The binder covered a largely nonpolar surface of an imidazolonepropionase-like domain-containing protein from Streptomyces, made of proline-rich loops and the strands beside them. All structures here were modeled, and every binding outcome is a prediction drawn from them rather than a measurement.

Target: MATLHVTEADGSAVLVEGETITALGPYEELTDAHPQARVRRWPGILTPGLLNPYGPEILEHTYHPDPREADTYGTAPIGGERAREIFRADPSRLGASARRGVQRLFAHGTVALAGELRAKAVLDVAQRSGLVFAARPEGLPGPVSLSPKPLVLLPALTVSGPARFAVFDVADRAELVAKGASTCVATVVGGRLVYRGR

Starting binder: MSRKEELLEMFREFGSHIADLPSEYEELIAASAAFLEENYPTMTDDEIEAYVQFYMKLFINIFRTFSGKSSEDLDDFYDEFLRRLRR

Here is the predicted structure of the unmutated complex.
Amino acid sequence: MATLHVTEADGSAVLVEGETITALGPYEELTDAHPQARVRRWPGILTPGLLNPYGPEILEHTYHPDPREADTYGTAPIGGERAREIFRADPSRLGASARRGVQRLFAHGTVALAGELRAKAVLDVAQRSGLVFAARPEGLPGPVSLSPKPLVLLPALTVSGPARFAVFDVADRAELVAKGASTCVATVVGGRLVYRGR
Amino acid sequence: MSRKEELLEMFREFGSHIADLPSEYEELIAASAAFLEENYPTMTDDEIEAYVQFYMKLFINIFRTFSGKSSEDLDDFYDEFLRRLRR
Repeated sequence: MATLHVTEADGSAVLVEGETITALGPYEELTDAHPQARVRRWPGILTPGLLNPYGPEILEHTYHPDPREADTYGTAPIGGERAREIFRADPSRLGASARRGVQRLFAHGTVALAGELRAKAVLDVAQRSGLVFAARPEGLPGPVSLSPKPLVLLPALTVSGPARFAVFDVADRAELVAKGASTCVATVVGGRLVYRGR
Repeated sequence: MSRKEELLEMFREFGSHIADLPSEYEELIAASAAFLEENYPTMTDDEIEAYVQFYMKLFINIFRTFSGKSSEDLDDFYDEFLRRLRR
């Protein structure tokens, strides 16, 4: 099955077949060339997706609460010593927390991380997610964030490349920088739609 | 030119010294530089220097990971950048 993702603000399209991109270009050209493809329309702009430099901080050092426990932990991520206490008290929470952290990353158009994960449960979650990892330099600045400043987009999509990208509901990249990663409306990893906003 | 302005200019130049860098990648280096420009009045020279060093090396690591190309020339440029910081 071929799926053509179309982004309305920039008139871009990407054709996905399996786990790869098989065509890129203006929406009108690709719809004409691929009349049998399933079409998904998105507001905003097509991007290669984001890298977040805070991999371990988000997935290992932050507790992402279970919604069923919201009365105890709330719904917002919990960092710092409080997160350490939660994981020490119940190490089995680490994998499930990391899985919820991956979902938050996808909801921000993040498809890659920097840094090394150390916990096996978290490594297993990250590997199954399809997130890509880059080496991280020393001296990480600023506080951890799901929408870091600056935002780091990955290199441009290529034909025959992996179907990995994100759509942000903004008019252009300047607005993406101004409003941040919470404007994400779709994230695709491994050719699969792993996040869809409204 | 102030130290802060010098660091920002060196960060902008970084993108122009990378052969075959896609234009979208150059644009995002420029966006990162614009972010620094908006915020440097409230940052110390040490903070800006740390920021520039970290993100420049991170972009080299991204290039290595995602382009599949050798990073040796980029590492040489980064070493020259560090030498210029010592002035």

The binder's second helix, including positions 24 to 35, lay along the target's K149 to A156 loop. Its third helix, including positions 51 to 66, reached that loop, the A135 to P141 loop and the strands. Every change was to the binder, and each design was compared with its parent, the best design up to that point.

The first design combined E24L, L58E and I62L. E24 had touched target A156, while L58 and I62 shared target L51 and reached P137 and P155 respectively. Following these changes, predicted binding was greatly reduced. The complex could not be modeled reliably, so the new contacts were unknown. Burying a charge at 58 was a plausible cause.

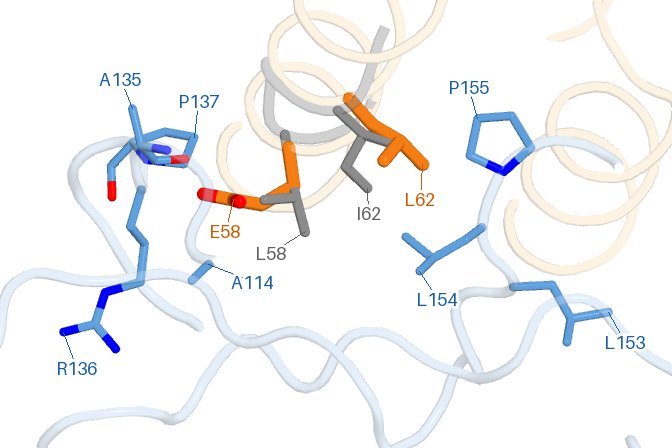
L58E and I62L, overlaid on the parent's pose near target P137 and P155, with old side chains gray, new ones orange and target residues blue. In every panel, a dashed line is a polar contact in that particular model; the text goes by what most predictions agree on, which may be fewer bonds.

E24D, Y25H and Y55T replaced residues touching target A156, P155 and the P150/V152 pair, respectively. This complex was predicted to be looser than the parent's. D24 and H25 made no lasting contact, and T55 only grazed target P150. Despite gains elsewhere, the smaller side chains probably left too much of the loop uncovered.

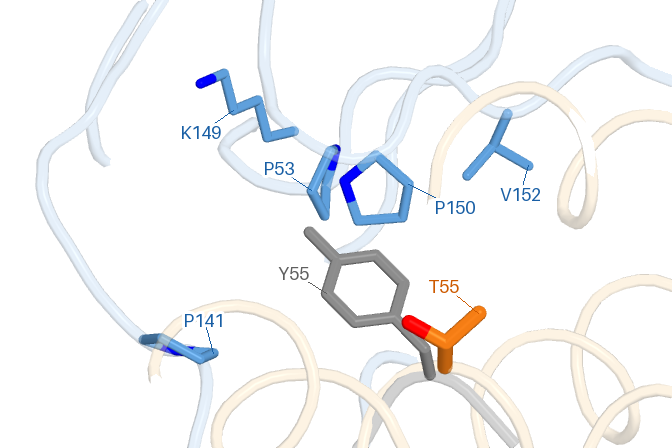
Y55T beside target P150 and V152.

L28S and F35W altered the second helix, where L28 had rested on target L153 and F35 on K149 and P150. In the model, the pair seemed to help binding. S28 kept its contact and added a hydrogen bond to the target's L153 backbone, while W35 set a broader ring against the same partners as before. Either could have supplied the gain, and both were carried forward in the new parent.

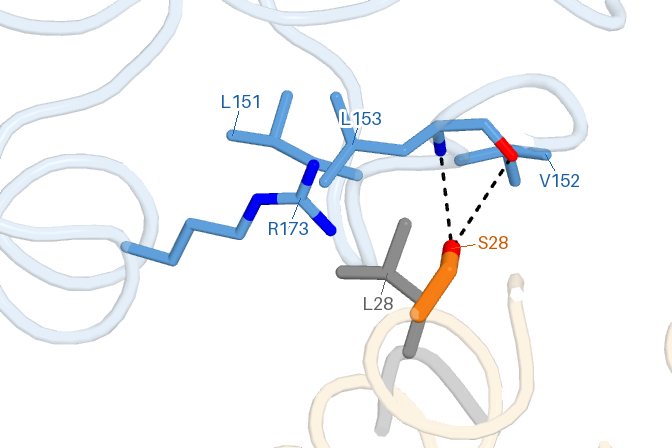
L28S beside target L151, V152 and L153.

Next came W35Q, Y51F and L58Y. W35 had covered target K149 and P150, Y51 target P141 and P150, and L58 target L51 and P137. Predicted binding fell sharply. Q35 left K149 and hydrogen-bonded to the target's L151 backbone, F51 kept its partners, and Y58 additionally reached target P53 and A114. Binder S28 and Y55 lost contacts, suggesting that the bulkier 58 or the missing ring at 35 disturbed the fit.

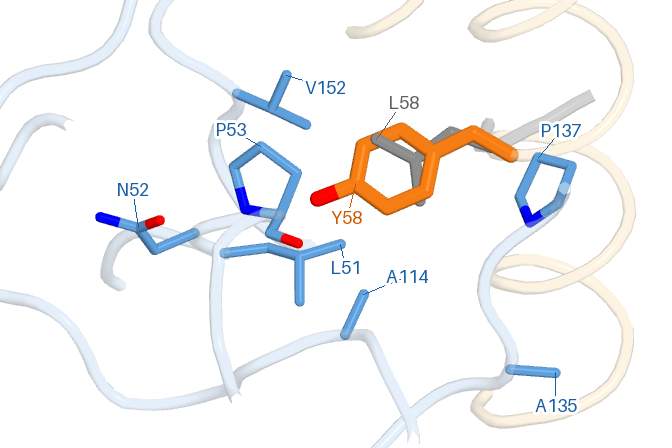
L58Y among target L51, P53, A114 and P137.

S23Y, S28F and Y51Q changed a serine away from the target, the serine bonded to target L153, and the tyrosine spanning target P141 and P150. The modeled complex was likely looser than with the parent. Y23 found no partner, F28 touched target V152 and L153 without the hydrogen bond, and Q51 held only P141. Losing the bond or the tyrosine's span could explain this.

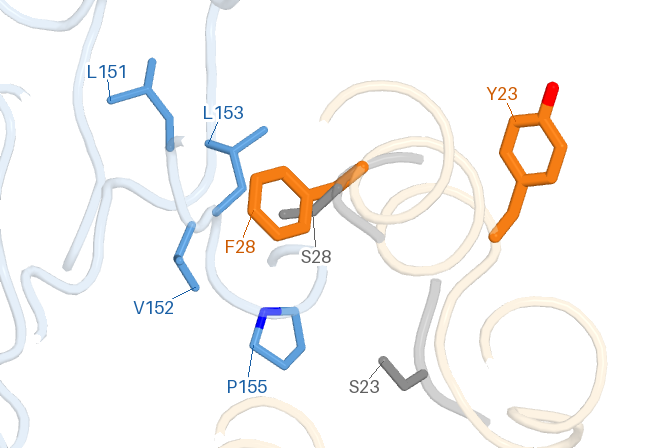
S28F and S23Y, with target V152, L153 and P155.

E24R, Y25F and N61A came together. E24 had touched target A156, Y25 had touched L154 and P155, and N61 had hydrogen-bonded to the target's A135 backbone. The set appeared neutral for predicted binding. R24 spread over target P155, A156 and T158 and hydrogen-bonded to A156, F25 kept P155, and A61 merely brushed A135. Gains and losses may have canceled, or all been minor.

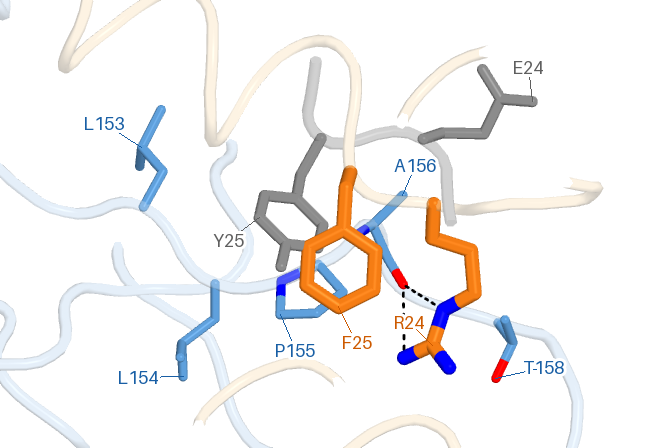
E24R and Y25F near target P155, A156 and T158.

E24K, F54L and I62Y replaced the contact with target A156, a ring nestled among target P53, R136, P137 and G139 to P141, and an isoleucine against target L51 and P155. Predicted binding was reduced. The binder took a different pose, with K24 at target T158, L54 at L51 and P137, and Y62 at L154 and P155. Shrinking one nonpolar side chain while enlarging another may have prompted the shift.

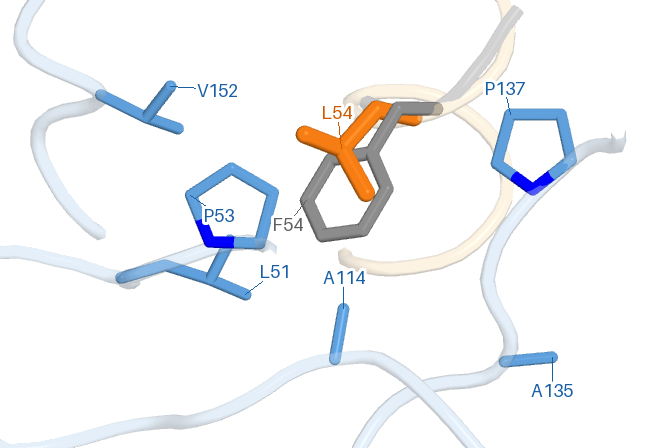
F54L near target L51, P53 and P137, with the parent overlaid on the new pose.

E24Y and L58A changed the residue at target A156 and the leucine between target L51 and P137. The complex was expected to be far looser than the parent's. Y24 lay along target L154 to A156, but A58 no longer reached the target. A cavity in the middle of the interface was the likelier cause.

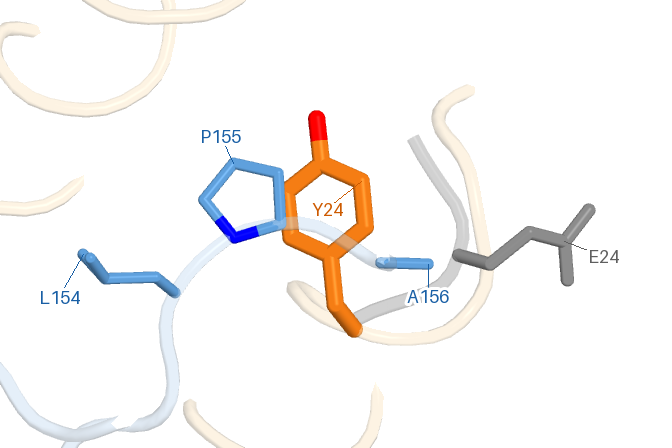
E24Y beside target L154, P155 and A156.

E24R and Y25F, at the residues touching target L154 to A156, were then tried with N61 intact. They seemed to leave predicted binding where it was. R24 again added contacts and hydrogen bonds, and F25 kept target P155. Since the outcome was similar with N61A, the asparagine's hydrogen bond apparently contributed little.

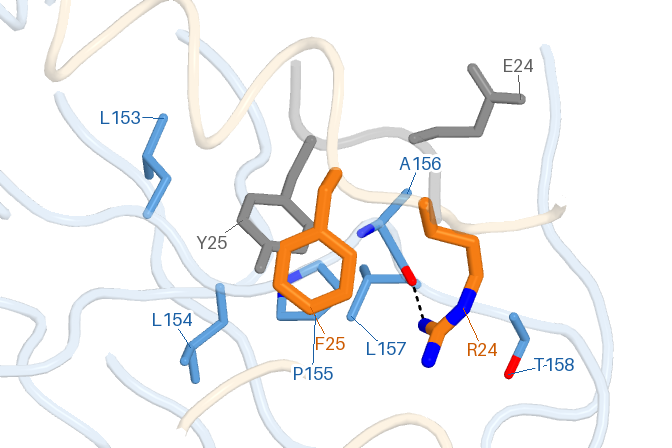
E24R and Y25F along target L153 to T158.

A31V, S32V and T65E enlarged small residues. A31 had grazed target V177, S32 had touched P150, and T65 had skimmed V132 to A134. Following these changes, predicted binding was enhanced. V31 met target L151, V32 stayed on P150, and E65 settled against V132 and F133. Binder E24 and S28 also gained hydrogen bonds to the backbone of target A156 and L154, respectively. Snugger filling probably seated the helices better, though no change was isolated. This design became the parent.

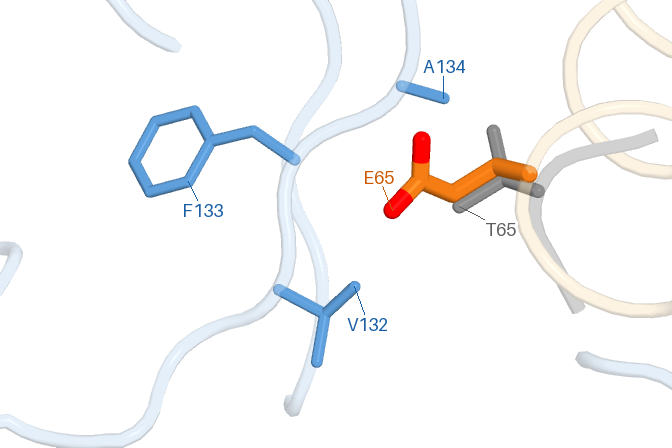
T65E against target V132, F133 and A134.

E24D and F54L shortened the residue bonded to target A156 and removed the ring among target P53, R136, P137, L140 and P141. The predicted complex was looser than the parent's. D24 lost the backbone hydrogen bond, L54 retained only L140 and P141, and binder S28, L58 and E65 each lost an interaction. Leucine probably filled this hollow less well, although D24 may have shared the blame.

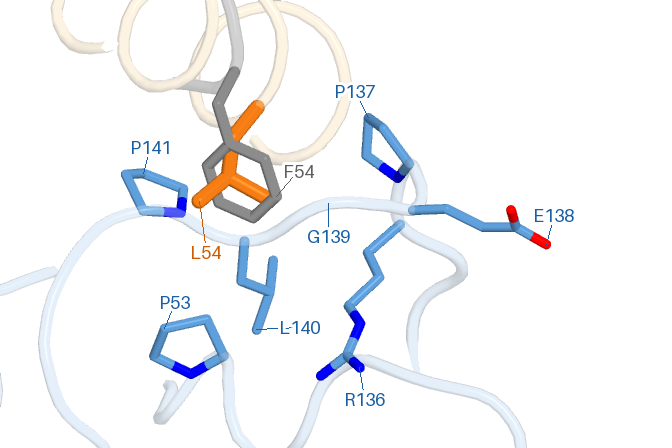
F54L beside target P53 and the R136 to P141 loop.

E38A and I48L changed residues outside the interface, and F59Y changed one resting on target V152. The modeled effect on binding seemed neutral. A38 and L48 stayed clear, Y59 only brushed target V152 and L153, and S28 lost its bond to target L154. Those interactions appeared dispensable.

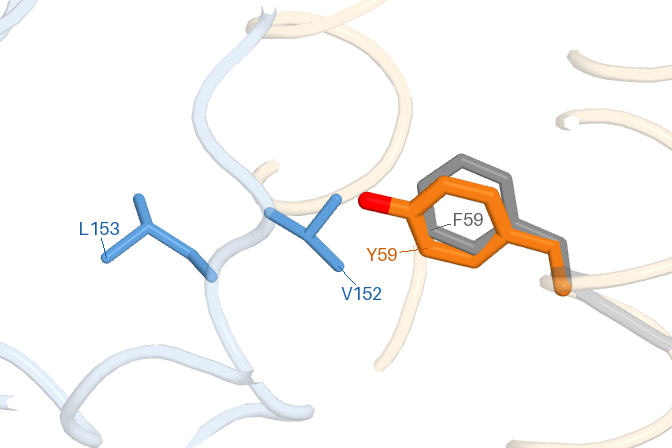
F59Y near target V152 and L153.

Y25F and K57R were conservative changes to residues touching target P155 and P137, respectively. Predicted binding was essentially unaltered. Both kept their partners, probably because the ring at 25 and the long aliphatic stem at 57 were preserved.

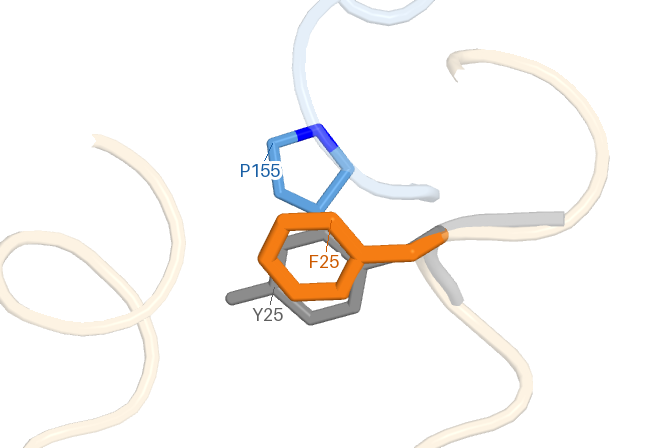
Y25F against target P155.

E24R, at the residue bonded to target A156, was paired with F77A, in the fourth helix and off the interface. This complex was predicted to be looser than the parent's. R24 made its earlier contacts, A77 made none, and binder F66 lost target R164. Because R24 had been tolerated in an earlier parent, suspicion fell on F77A, which may have weakened the binder's own core.

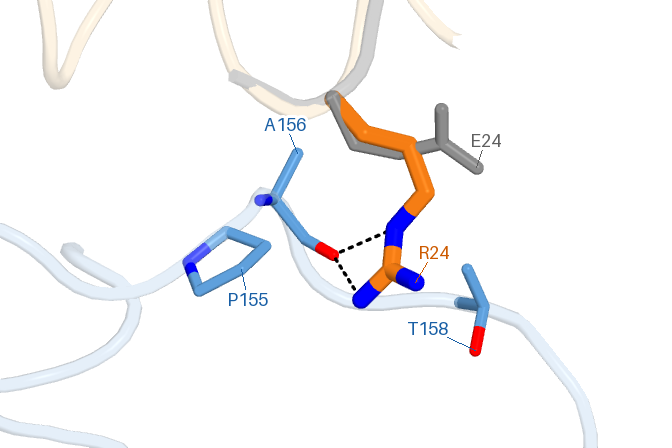
E24R beside target P155, A156 and T158.

Y51E and K57I replaced the tyrosine across target P141 and P150 and the lysine on target P137. The pair seemed to hurt predicted binding. I57 kept P137, but E51 lost P150, and binder Y55, L58 and E65 also lost contacts. As with glutamine, a flexible polar side chain probably could not bridge the prolines as a ring did.

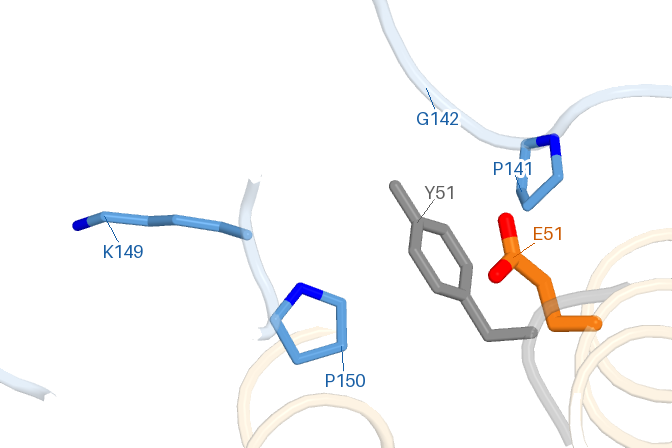
Y51E between target P141 and P150.

A34M, F59Y and I62M changed a residue clear of the target, one on target V152, and one on target L51 and P155. Computed binding stayed about the same. M34 reached target V177, Y59 again made only glancing contact, and M62 kept L51 while trading P155 for V152 and L154. Flexible methionine apparently fitted this nonpolar site, though binder S28, E65 and F66 each gave up an interaction.

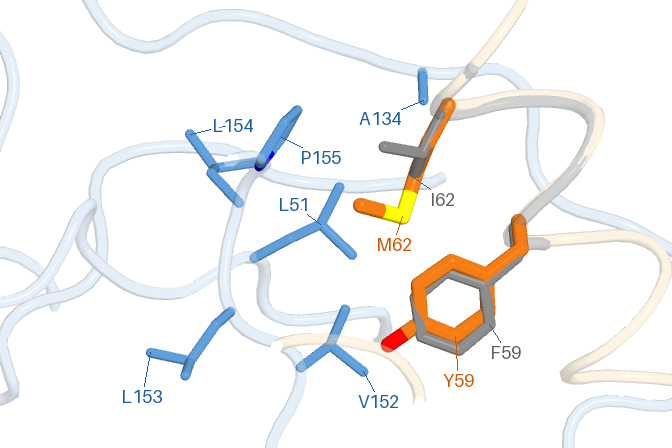
I62M and F59Y among target L51 and V152 to P155.

W35E, A50V and E65M replaced the ring on target K149 and P150, an alanine grazing P141, and the glutamate on V132 and F133. The modeled complex was likely much looser than the parent's. E35 kept its partners, reached target V177 and bonded to the L151 backbone. V50 met target P141 and M65 added A134, while binder F66 lost V132. The contacts did not explain so large a drop, but as with Q35, a polar side chain may have been a poor substitute for a ring on proline.

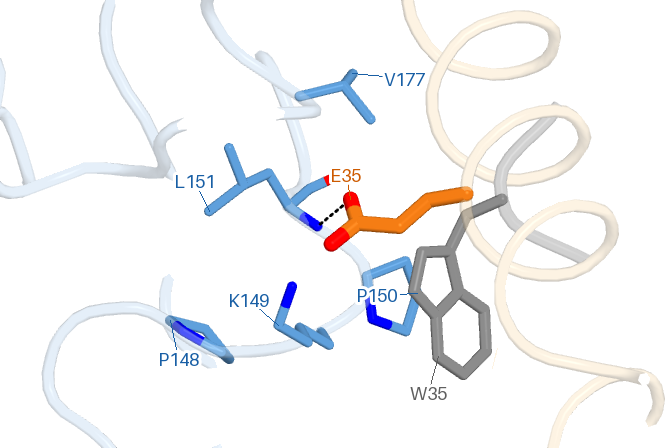
W35E near target K149, P150, L151 and V177.

E24D and F54W changed the residue bonded to target A156 and the ring in the hollow by target P53 and P137. In the model, they seemed to hurt binding. D24 lost its backbone bond but formed a salt bridge with target R173, and W54 hydrogen-bonded to the backbone of target P137, E138 and G139. Binder S28, Y51 and Y55 lost interactions with the other loop. The larger ring may have displaced the helix, although D24 again confounded the comparison.

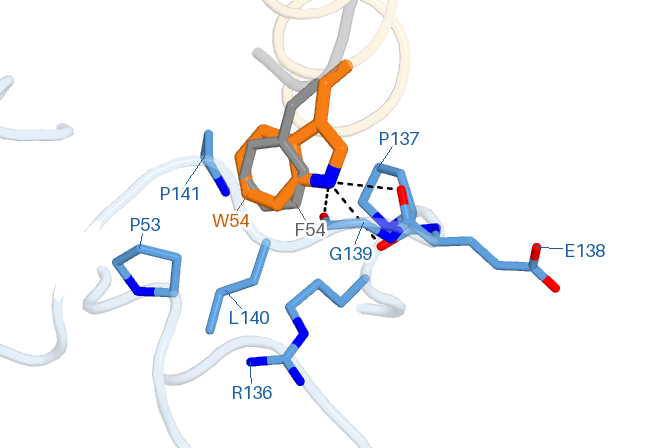
F54W against target P53 and the R136 to P141 loop.

The best design overall carried L28S, A31V, S32V, F35W and T65E. It was predicted to bind far better than the start, with a confidently modeled interface that also included a salt bridge from binder E27 to target R173.

Final binder: MSRKEELLEMFREFGSHIADLPSEYEESIAVVAAWLEENYPTMTDDEIEAYVQFYMKLFINIFREFSGKSSEDLDDFYDEFLRRLRR

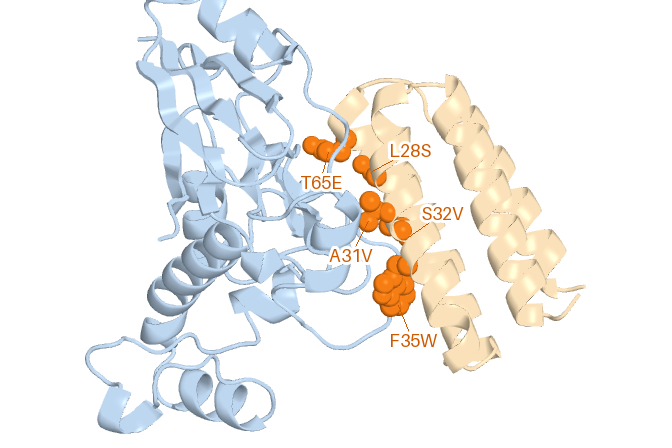
The final complex, with the target pale blue, the binder pale orange and side chains that differ from the start as orange spheres.

For this target, the predictions favored close-fitting nonpolar side chains over prolines and aliphatic residues, though changes came in groups and individual roles remained inferences. On the binder's third helix, they favored leucine at 58 between target L51 and P137, phenylalanine at 54 in the hollow by P53, and rings at 51 and 55 over P141, P150 and V152. Isoleucine or methionine suited 62, and glutamate at 65 lay against target V132 and F133. On the second helix, they favored serine at 28 for bonding to the target's loop backbone, valines at 31 and 32, a ring at 25 against target P155, and tryptophan at 35 over K149 and P150.

Conservative changes at 25, 57 and 59 were tolerated, as was alanine at 61. The predictions argued against charging or resizing 58, resizing 54, placing polar side chains instead of rings at 35, 51 or 55, shortening 24 to aspartate, and trimming F77. Extra contacts or hydrogen bonds did not rescue predicted binding when the central nonpolar side chains were disturbed.